A binder for this site on the DUF3168 domain-containing protein faces a mixed chemical problem. An exposed strand edge offers backbone hydrogen bonds, while the neighbouring surface sets nonpolar side chains, which favor burial, beside charged ones, which need either water or a partner. The structures and outcomes described here are computed by a structural model, so they are plausible but untested.

Target sequence: MNKLADLSAALDSLEIPWANTAFRNGEEPAPPFICLVAGFSETAYADNSEYVRFMGYDVALYARERDYEREKGIEAALRAAGINYGKAVTFIDAEALVETAYSVAVEED

Starting binder sequence: MIYIVRLLYVDGPVRLGFRFYLDDEELEEFKGYVPELERLGVEVDVYPTRVELDNYPNNPKQRLRFFLSQVREARQ

Predicted complex (target, then binder):
């Protein structure tokens, strides 16, 4: 079961600036950068009398255009850490940005 | 039409940001929540977008519910 520390280590391995934060428009660093943002929580039972709470995160890569090399790097790092993900690529024309968000779930301590 | 909804709450060191994607009918329903979000100090951005989803769990109501719980906790 993957924990937030495993996710953080995977992100550290990429050498892309990242932070567990969200930026207002105009506060963000120059792309590329990654934001790690909590998205939801779920509870699942591990057996009859126990349960595990999961915290969902979005790992969002921001770039001026589609950045396939960095996408491959992120996906490889997540797979190497055993972290399953879903993917959303959003084209934010008003800000001249492409957001590539990876939805992951990690065990909450 | 698909819309991205971006929610942002900032209070000192606390920064909460969420996103989810809505179609036209879901957006109309979401608009009913906007007054409460703004009263809580949440910045709401909604605009049409092109999005490519690959197993992304787009659960707008679940994400909104969780976001609100985090904002309320942070305000205490």
């Amino acid at each position: 079961m993957n924990k937030l520390a495993d996710l953080s280590a995977a992100l550290d391995s990429l050498e892309i600036p990242w932070a567990n934060t969200a930026f207002r428009n105009g506060e963000e660093p120059a792309p590329p950068f990654i934001c790690l943002v909590a998205g939801f929580s779920e509870t699942a039972y591990a057996d009859n009398s126990e349960y595990v709470r999961f915290m969902g995160y979005d790992v969002a890569l921001y770039a001026r255009e589609r950045d396939y090399e960095r996408e491959k790097g992120i996906e490889a790092a997540l797979r190497a850490a055993g972290i399953n993900y879903g993917k959303a690529v959003t084209f934010i024309d008003a800000e001249a940005l492409v957001e590539t968000a990876y939805s992951v779930a990690v065990e909450e301590d | 039409m698909i819309y991205i909804v971006r929610l942002l709450y900032v209070d000192g060191p606390v920064r909460l940001g969420f996103r989810f994607y809505l179609d036209d009918e879901e957006l109309e329903e979401f608009k009913g929540y906007v007054p409460e979000l703004e009263r809580l100090g949440v910045e709401v951005d909604v605009y049409p977008t092109r999005v490519e989803l690959d197993n992304y769990p787009n659960n707008p109501k679940q994400r909104l519910r969780f976001f609100l719980s985090q904002v309320r906790e942070a305000r205490q």

The fourth strand of this 76-residue minibinder pairs with the target's Lys87, Val89 and Phe91, and its second helix lies across the target's Gly39 to Ser41. This design is the first parent. Each mutant is compared with the current parent and replaces it only by ranking higher.

The first mutant has valine in place of Thr49, a binder loop residue that rests on the target's Thr90 and hydrogen bonds to the backbone of Phe91. It ranks higher and becomes the parent. Valine gives up the hydrogen bond but touches the target's Thr90, Phe91 and Ile92. Threonine and valine have nearly the same shape, so this patch probably suits a methyl group better than a hydroxyl.

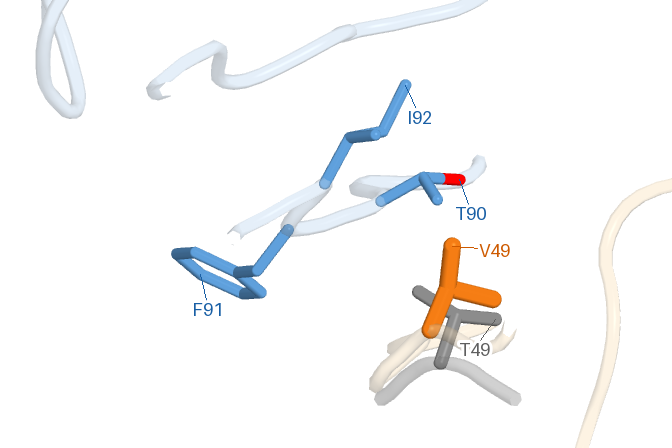
Valine (orange) in place of the binder's Thr49 (gray), with the target's Thr90, Phe91 and Ile92 in blue. Dashes in these pictures mark polar contacts in a single prediction; some don't hold up in repeat predictions, and the text doesn't count them.

On the binder's second helix, arginine goes in place of Gln62, which only grazes the target's Glu42. Predicted binding is about the same. Arginine forms a salt bridge with Glu42, and the binder's Tyr47 gains a hydrogen bond to the target's Asn25. The new ion pair may only just repay the cost of drawing both charges away from water.

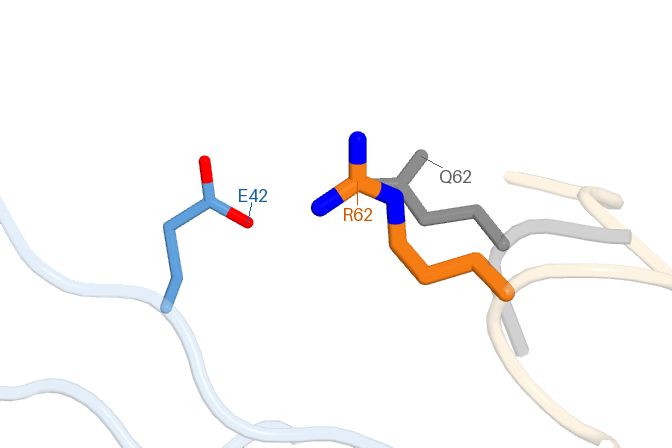
Arginine in place of Gln62, beside the target's Glu42.

Next comes alanine in place of Phe18, whose ring extends from the binder's second strand onto the target's Ala38 and Gly39. The modelled interaction gets stronger, and the substitution is kept. Alanine merely brushes the target's Val37, but the binder's Arg63 now reaches the target's Phe40, and the binder's Phe66 reaches Ala38. Removing the bulky ring seems to let the helix settle against the target.

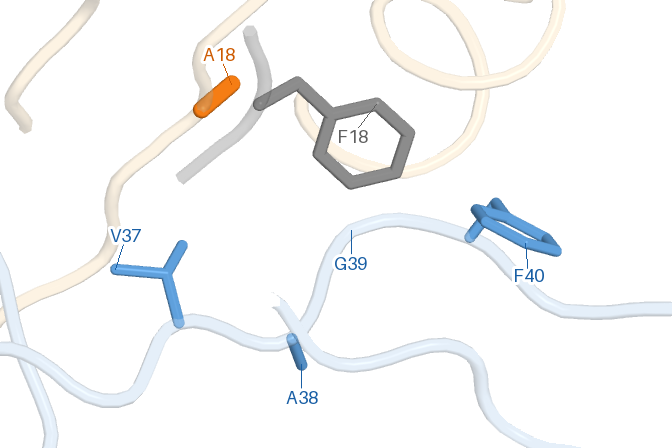
Alanine in place of Phe18, with the target's Val37, Ala38, Gly39 and Phe40.

Glutamate in place of Asp54 lengthens a binder residue whose backbone pairs with that of the target's Lys87. The mutant ranks level with the parent. The backbone hydrogen bond persists and glutamate adds contact with Lys87, which suggests that the pairing matters more here than the length of the acid.

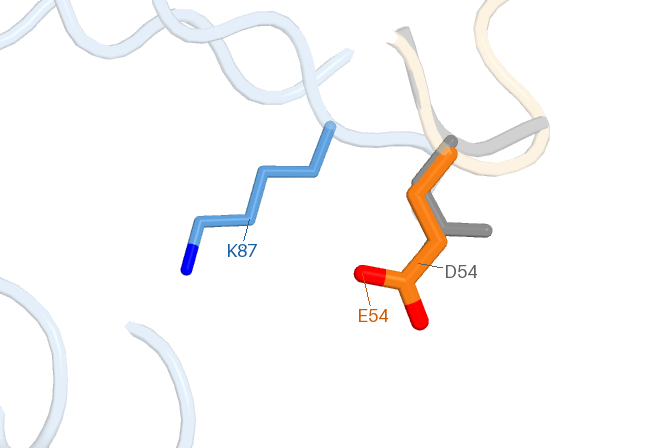
Glutamate in place of Asp54, next to the target's Lys87.

In a binder loop, tryptophan is tried in place of Asn59, which has only glancing contact with the target's Phe40. The substitution is predicted to be tolerated, without gain. The indole lies against Phe40, and the binder's Arg6 gains a hydrogen bond to the target's Asn25. Losses may offset this, since the binder's Arg15 and Glu52 draw away from the target's Thr21 and Phe91, respectively.

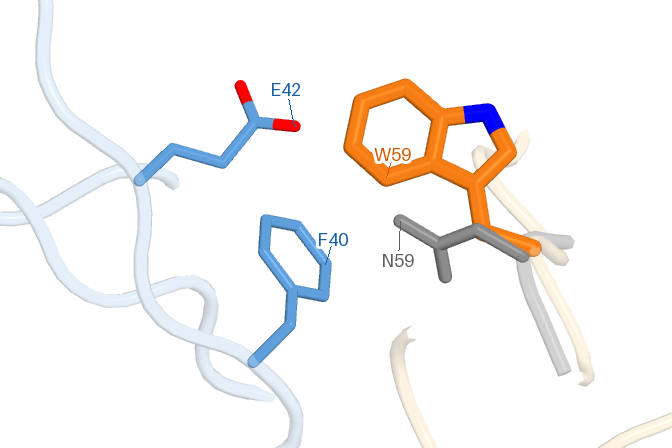
Tryptophan in place of Asn59, with the target's Phe40 and Glu42.

Another mutant carries glutamate in place of Tyr56. This binder loop residue hydrogen bonds to the target's Asp58 and nestles among Asp58, Lys87, Ala88 and Ser103. Predicted binding is weaker, so tyrosine stays. Glutamate still touches Ala88 but brings a negative charge close to Asp58, and farther off the binder's Leu8 and Val10 lose their hold on the target loop containing Ala22 and Arg24. Repulsion and the loss of the ring's broad surface probably both contribute.

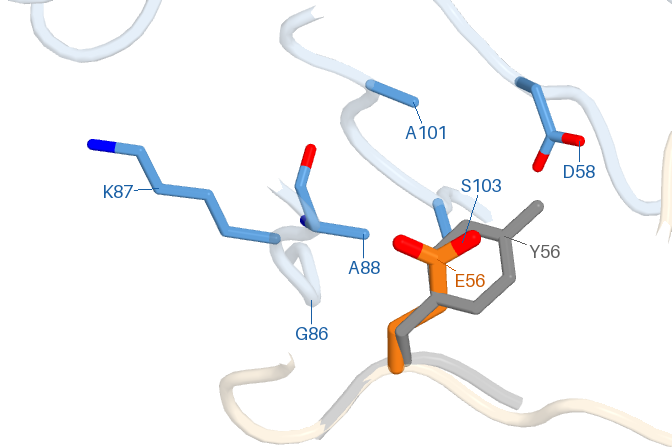
Glutamate in place of Tyr56, among the target's Asp58, Gly86, Lys87, Ala88, Ala101 and Ser103.

On the binder's fourth strand, glutamine stands in place of Arg50, which leans on the target's Phe91 and pairs with its backbone. The ranking hardly moves. The backbone bond survives, although neither this residue nor the binder's Glu52 now rests against Phe91, and the binder's Gln62 gains a hydrogen bond to the target's Glu42. The main chain appears to supply what matters at this position.

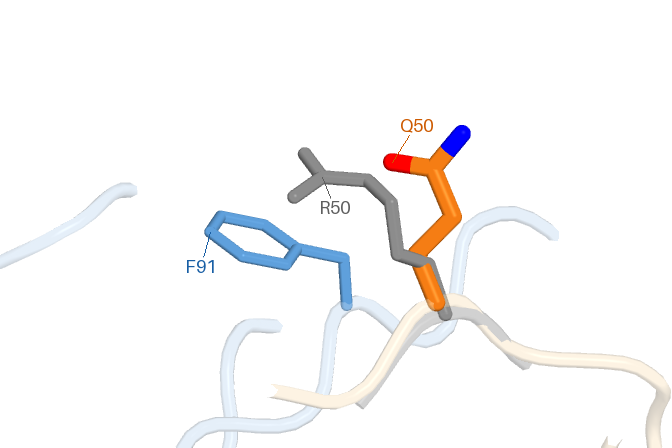
Glutamine in place of Arg50, beside the target's Phe91.

Tyrosine in place of Arg63 alters a binder helix residue that touches the target's Phe40 and forms a salt bridge with Asp58. The modelled interaction is essentially unchanged. Tyrosine trades both contacts for one with the target's Gly39. The bridge may be dispensable because the binder's Arg19 and Tyr56 also attend to Asp58.

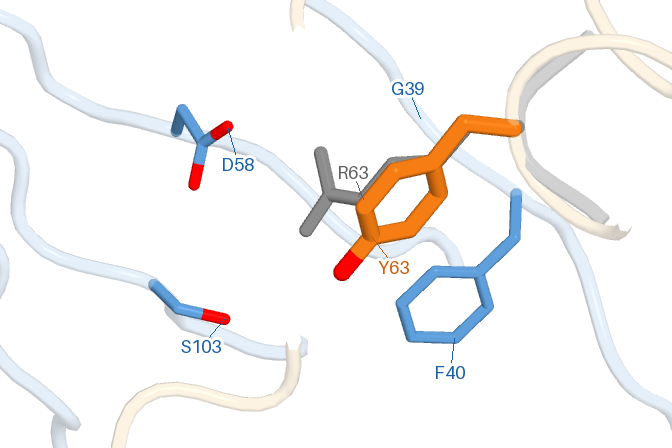
Tyrosine in place of Arg63, with the target's Gly39, Phe40, Asp58 and Ser103.

The binder's first strand receives glutamate in place of Ile4, which scarcely reaches the target's Thr90 and Glu99. This mutant comes out even in the prediction. The new acid sits near the like charge of Glu99, but the binder's Arg6 forms a salt bridge with that same residue, perhaps cancelling the penalty.

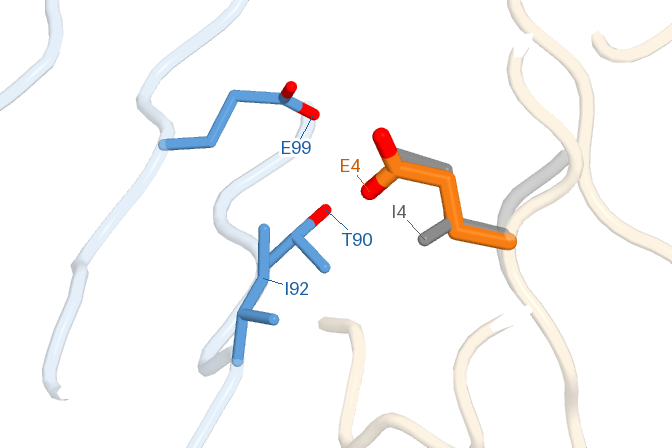
Glutamate in place of Ile4, near the target's Thr90, Ile92 and Glu99.

Lysine in place of Arg19 keeps the charge of a residue on the binder's second strand that bridges to the target's Asp58 and Glu99. Predicted binding holds steady. Lysine retains only Glu99. Meanwhile the binder's Arg6 bonds to the target's Asn25, and the binder's Arg15 and Glu52 ease off the target's Thr21 and Phe91. A positive charge here may be enough while the binder's Arg63 still pairs with Asp58.

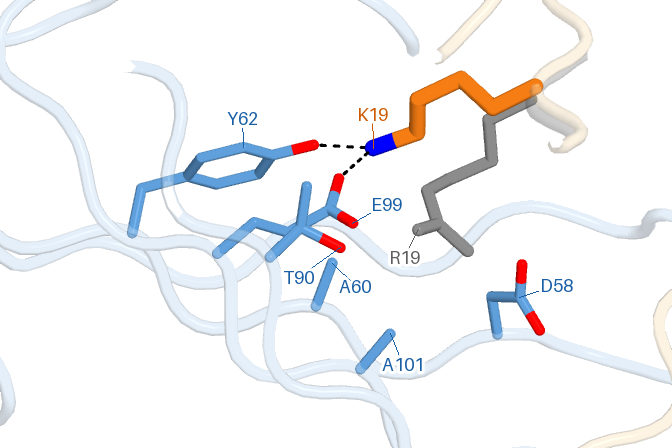
Lysine in place of Arg19, with the target's Asp58, Ala60, Tyr62, Thr90, Glu99 and Ala101.

Tryptophan in place of Leu8 enlarges a side chain on the binder's first strand that meets the target's Ala22 and Arg24. The mutant ranks alongside the parent. Tryptophan lies against the target's Phe23 and Arg24 and hydrogen bonds to the Phe23 backbone, while the binder's Gln62 bonds to the target's Glu42. The binder's Arg15 and Glu52 again loosen, so the larger ring may redistribute contact more than improve it.

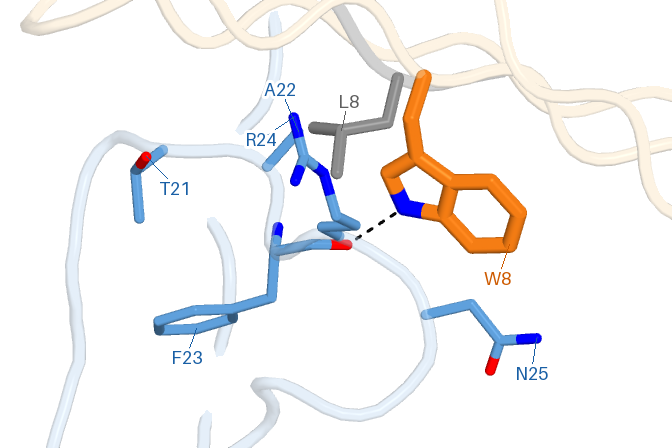
Tryptophan in place of Leu8, along the target's Thr21 to Asn25.

Leucine is then tried in place of the binder's Ile4, which sits at the fringe of the target's Thr90 and Glu99. The substitution is predicted to be advantageous and joins the parent. Leucine reaches the target's Ile92, probably because it branches farther from the backbone. The gain comes despite changes elsewhere: the binder's Leu8 and Val10 part from the target's Arg24, and the binder's Arg15 approaches that like charge and loses its salt bridge to the target's Glu27.

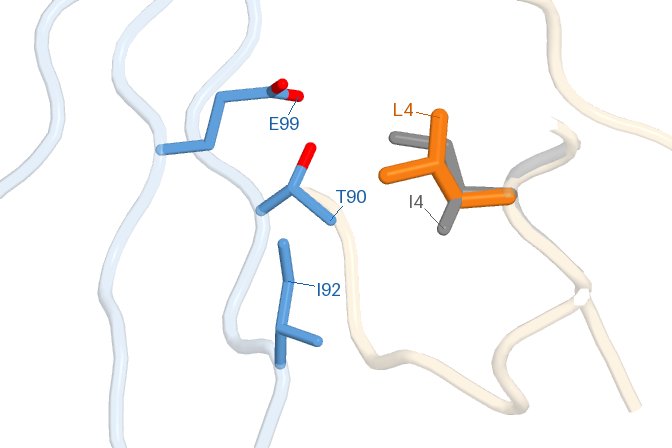
Leucine in place of Ile4, near the target's Thr90, Ile92 and Glu99.

Glutamate in place of Arg50 reverses the charge of the binder residue that pairs with and leans on the target's Phe91. The modelled interaction gets neither stronger nor weaker. Both contacts remain, suggesting that charge counts for little at this spot.

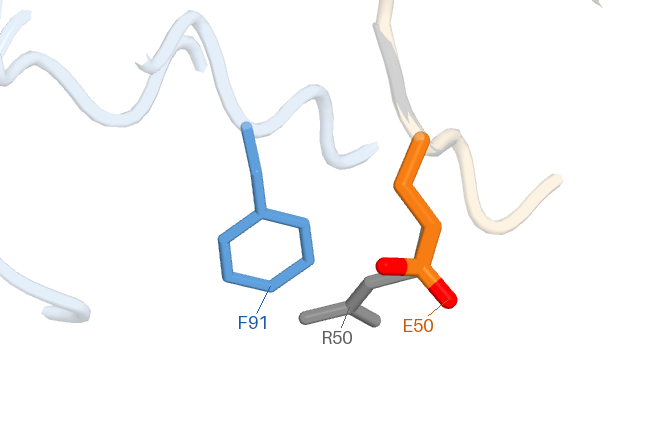
Glutamate in place of Arg50, beside the target's Phe91.

Leucine in place of the binder's Arg50 offers the same target residue, Phe91, a wholly nonpolar neighbour. The prediction puts it level with the parent. Leucine keeps the backbone bond and the contact with Phe91, perhaps doing no more than the hydrocarbon stem of arginine already does.

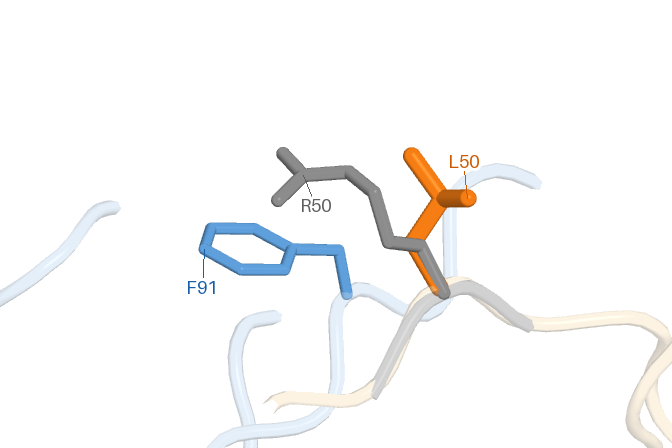
Leucine in place of Arg50, beside the target's Phe91.

Isoleucine in place of Val49 adds a carbon to the binder residue that, in the current parent, touches the target's Thr90 and Ile92. It is predicted to be tolerated but no better, so valine stays. Isoleucine also reaches the target's Phe91, yet valine apparently covers the useful part of the patch already.

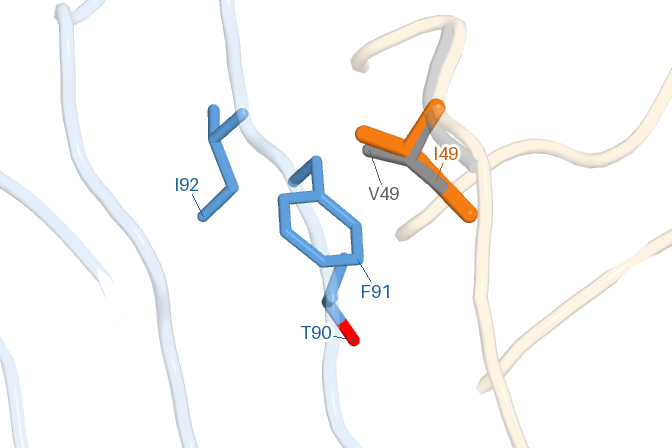
Isoleucine in place of Val49, with the target's Thr90, Phe91 and Ile92.

Serine in place of the binder's Arg50 removes most of the side chain lying beside the target's Phe91. Predicted binding stays much as it was. Even this small residue keeps the backbone bond and touches Phe91, which supports the inference that the position works through its main chain.

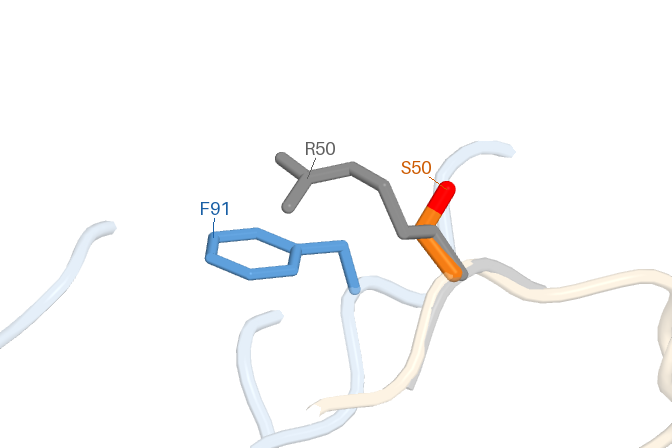
Serine in place of Arg50, beside the target's Phe91.

Farther along the same binder strand, leucine goes in place of Glu52, which in this parent only pairs with the backbone of the target's Val89. The mutant ranks about the same. Leucine preserves the pairing and adds contact with the target's Phe91, but covering that residue again seems to bring little.

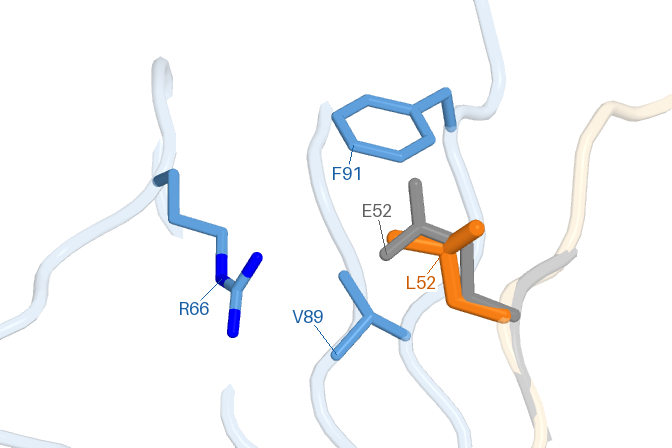
Leucine in place of Glu52, with the target's Arg66, Val89 and Phe91.

The best design overall carries leucine in place of Ile4, alanine in place of Phe18 and valine in place of Thr49. It ranks far higher than the starting design, and its interface is predicted with confidence.

Final binder sequence: MIYLVRLLYVDGPVRLGARFYLDDEELEEFKGYVPELERLGVEVDVYPVRVELDNYPNNPKQRLRFFLSQVREARQ

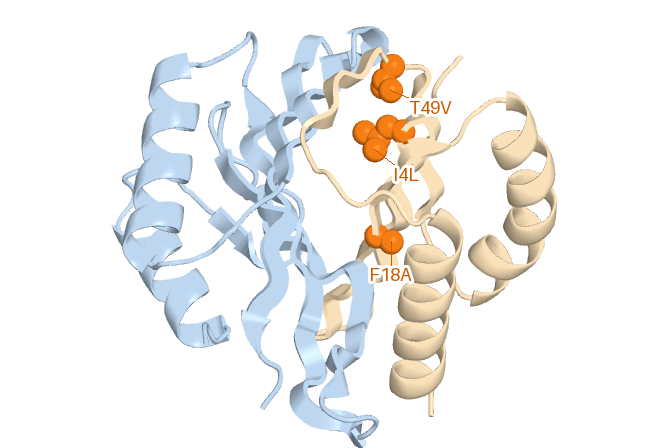
The whole final complex, with the target in pale blue, the binder in pale orange and the side chains that differ from the start as orange spheres.

The predictions favor a binder that pairs its backbone at positions 50, 52 and 54 with the target's Phe91, Val89 and Lys87. The side chains tried there make little difference, with position 50 accepting either charge as well as polar and nonpolar residues. Beside that strand, the target's Thr90 and Ile92 reward aliphatic partners: valine or isoleucine at binder position 49 and leucine at position 4.

Around the target's Asp58 and Glu99, the predictions favor tyrosine at binder position 56, with positive charge nearby, although either Arg19 or Arg63 of the binder can give up its bridge to Asp58. A small residue at binder position 18 appears to leave room for the helix, whose Phe66 covers the target's Ala38 to Ser41 and Met55. That phenylalanine, like the binder's Tyr21 against the target's Ala88 and Thr90, is never varied, so its importance rests on modelled contacts alone. The things to avoid are an acid at binder position 56, a bulky ring at 18 and threonine's hydroxyl at 49, while tryptophan at 8 or 59 and an added salt bridge at 62 bring no predicted benefit.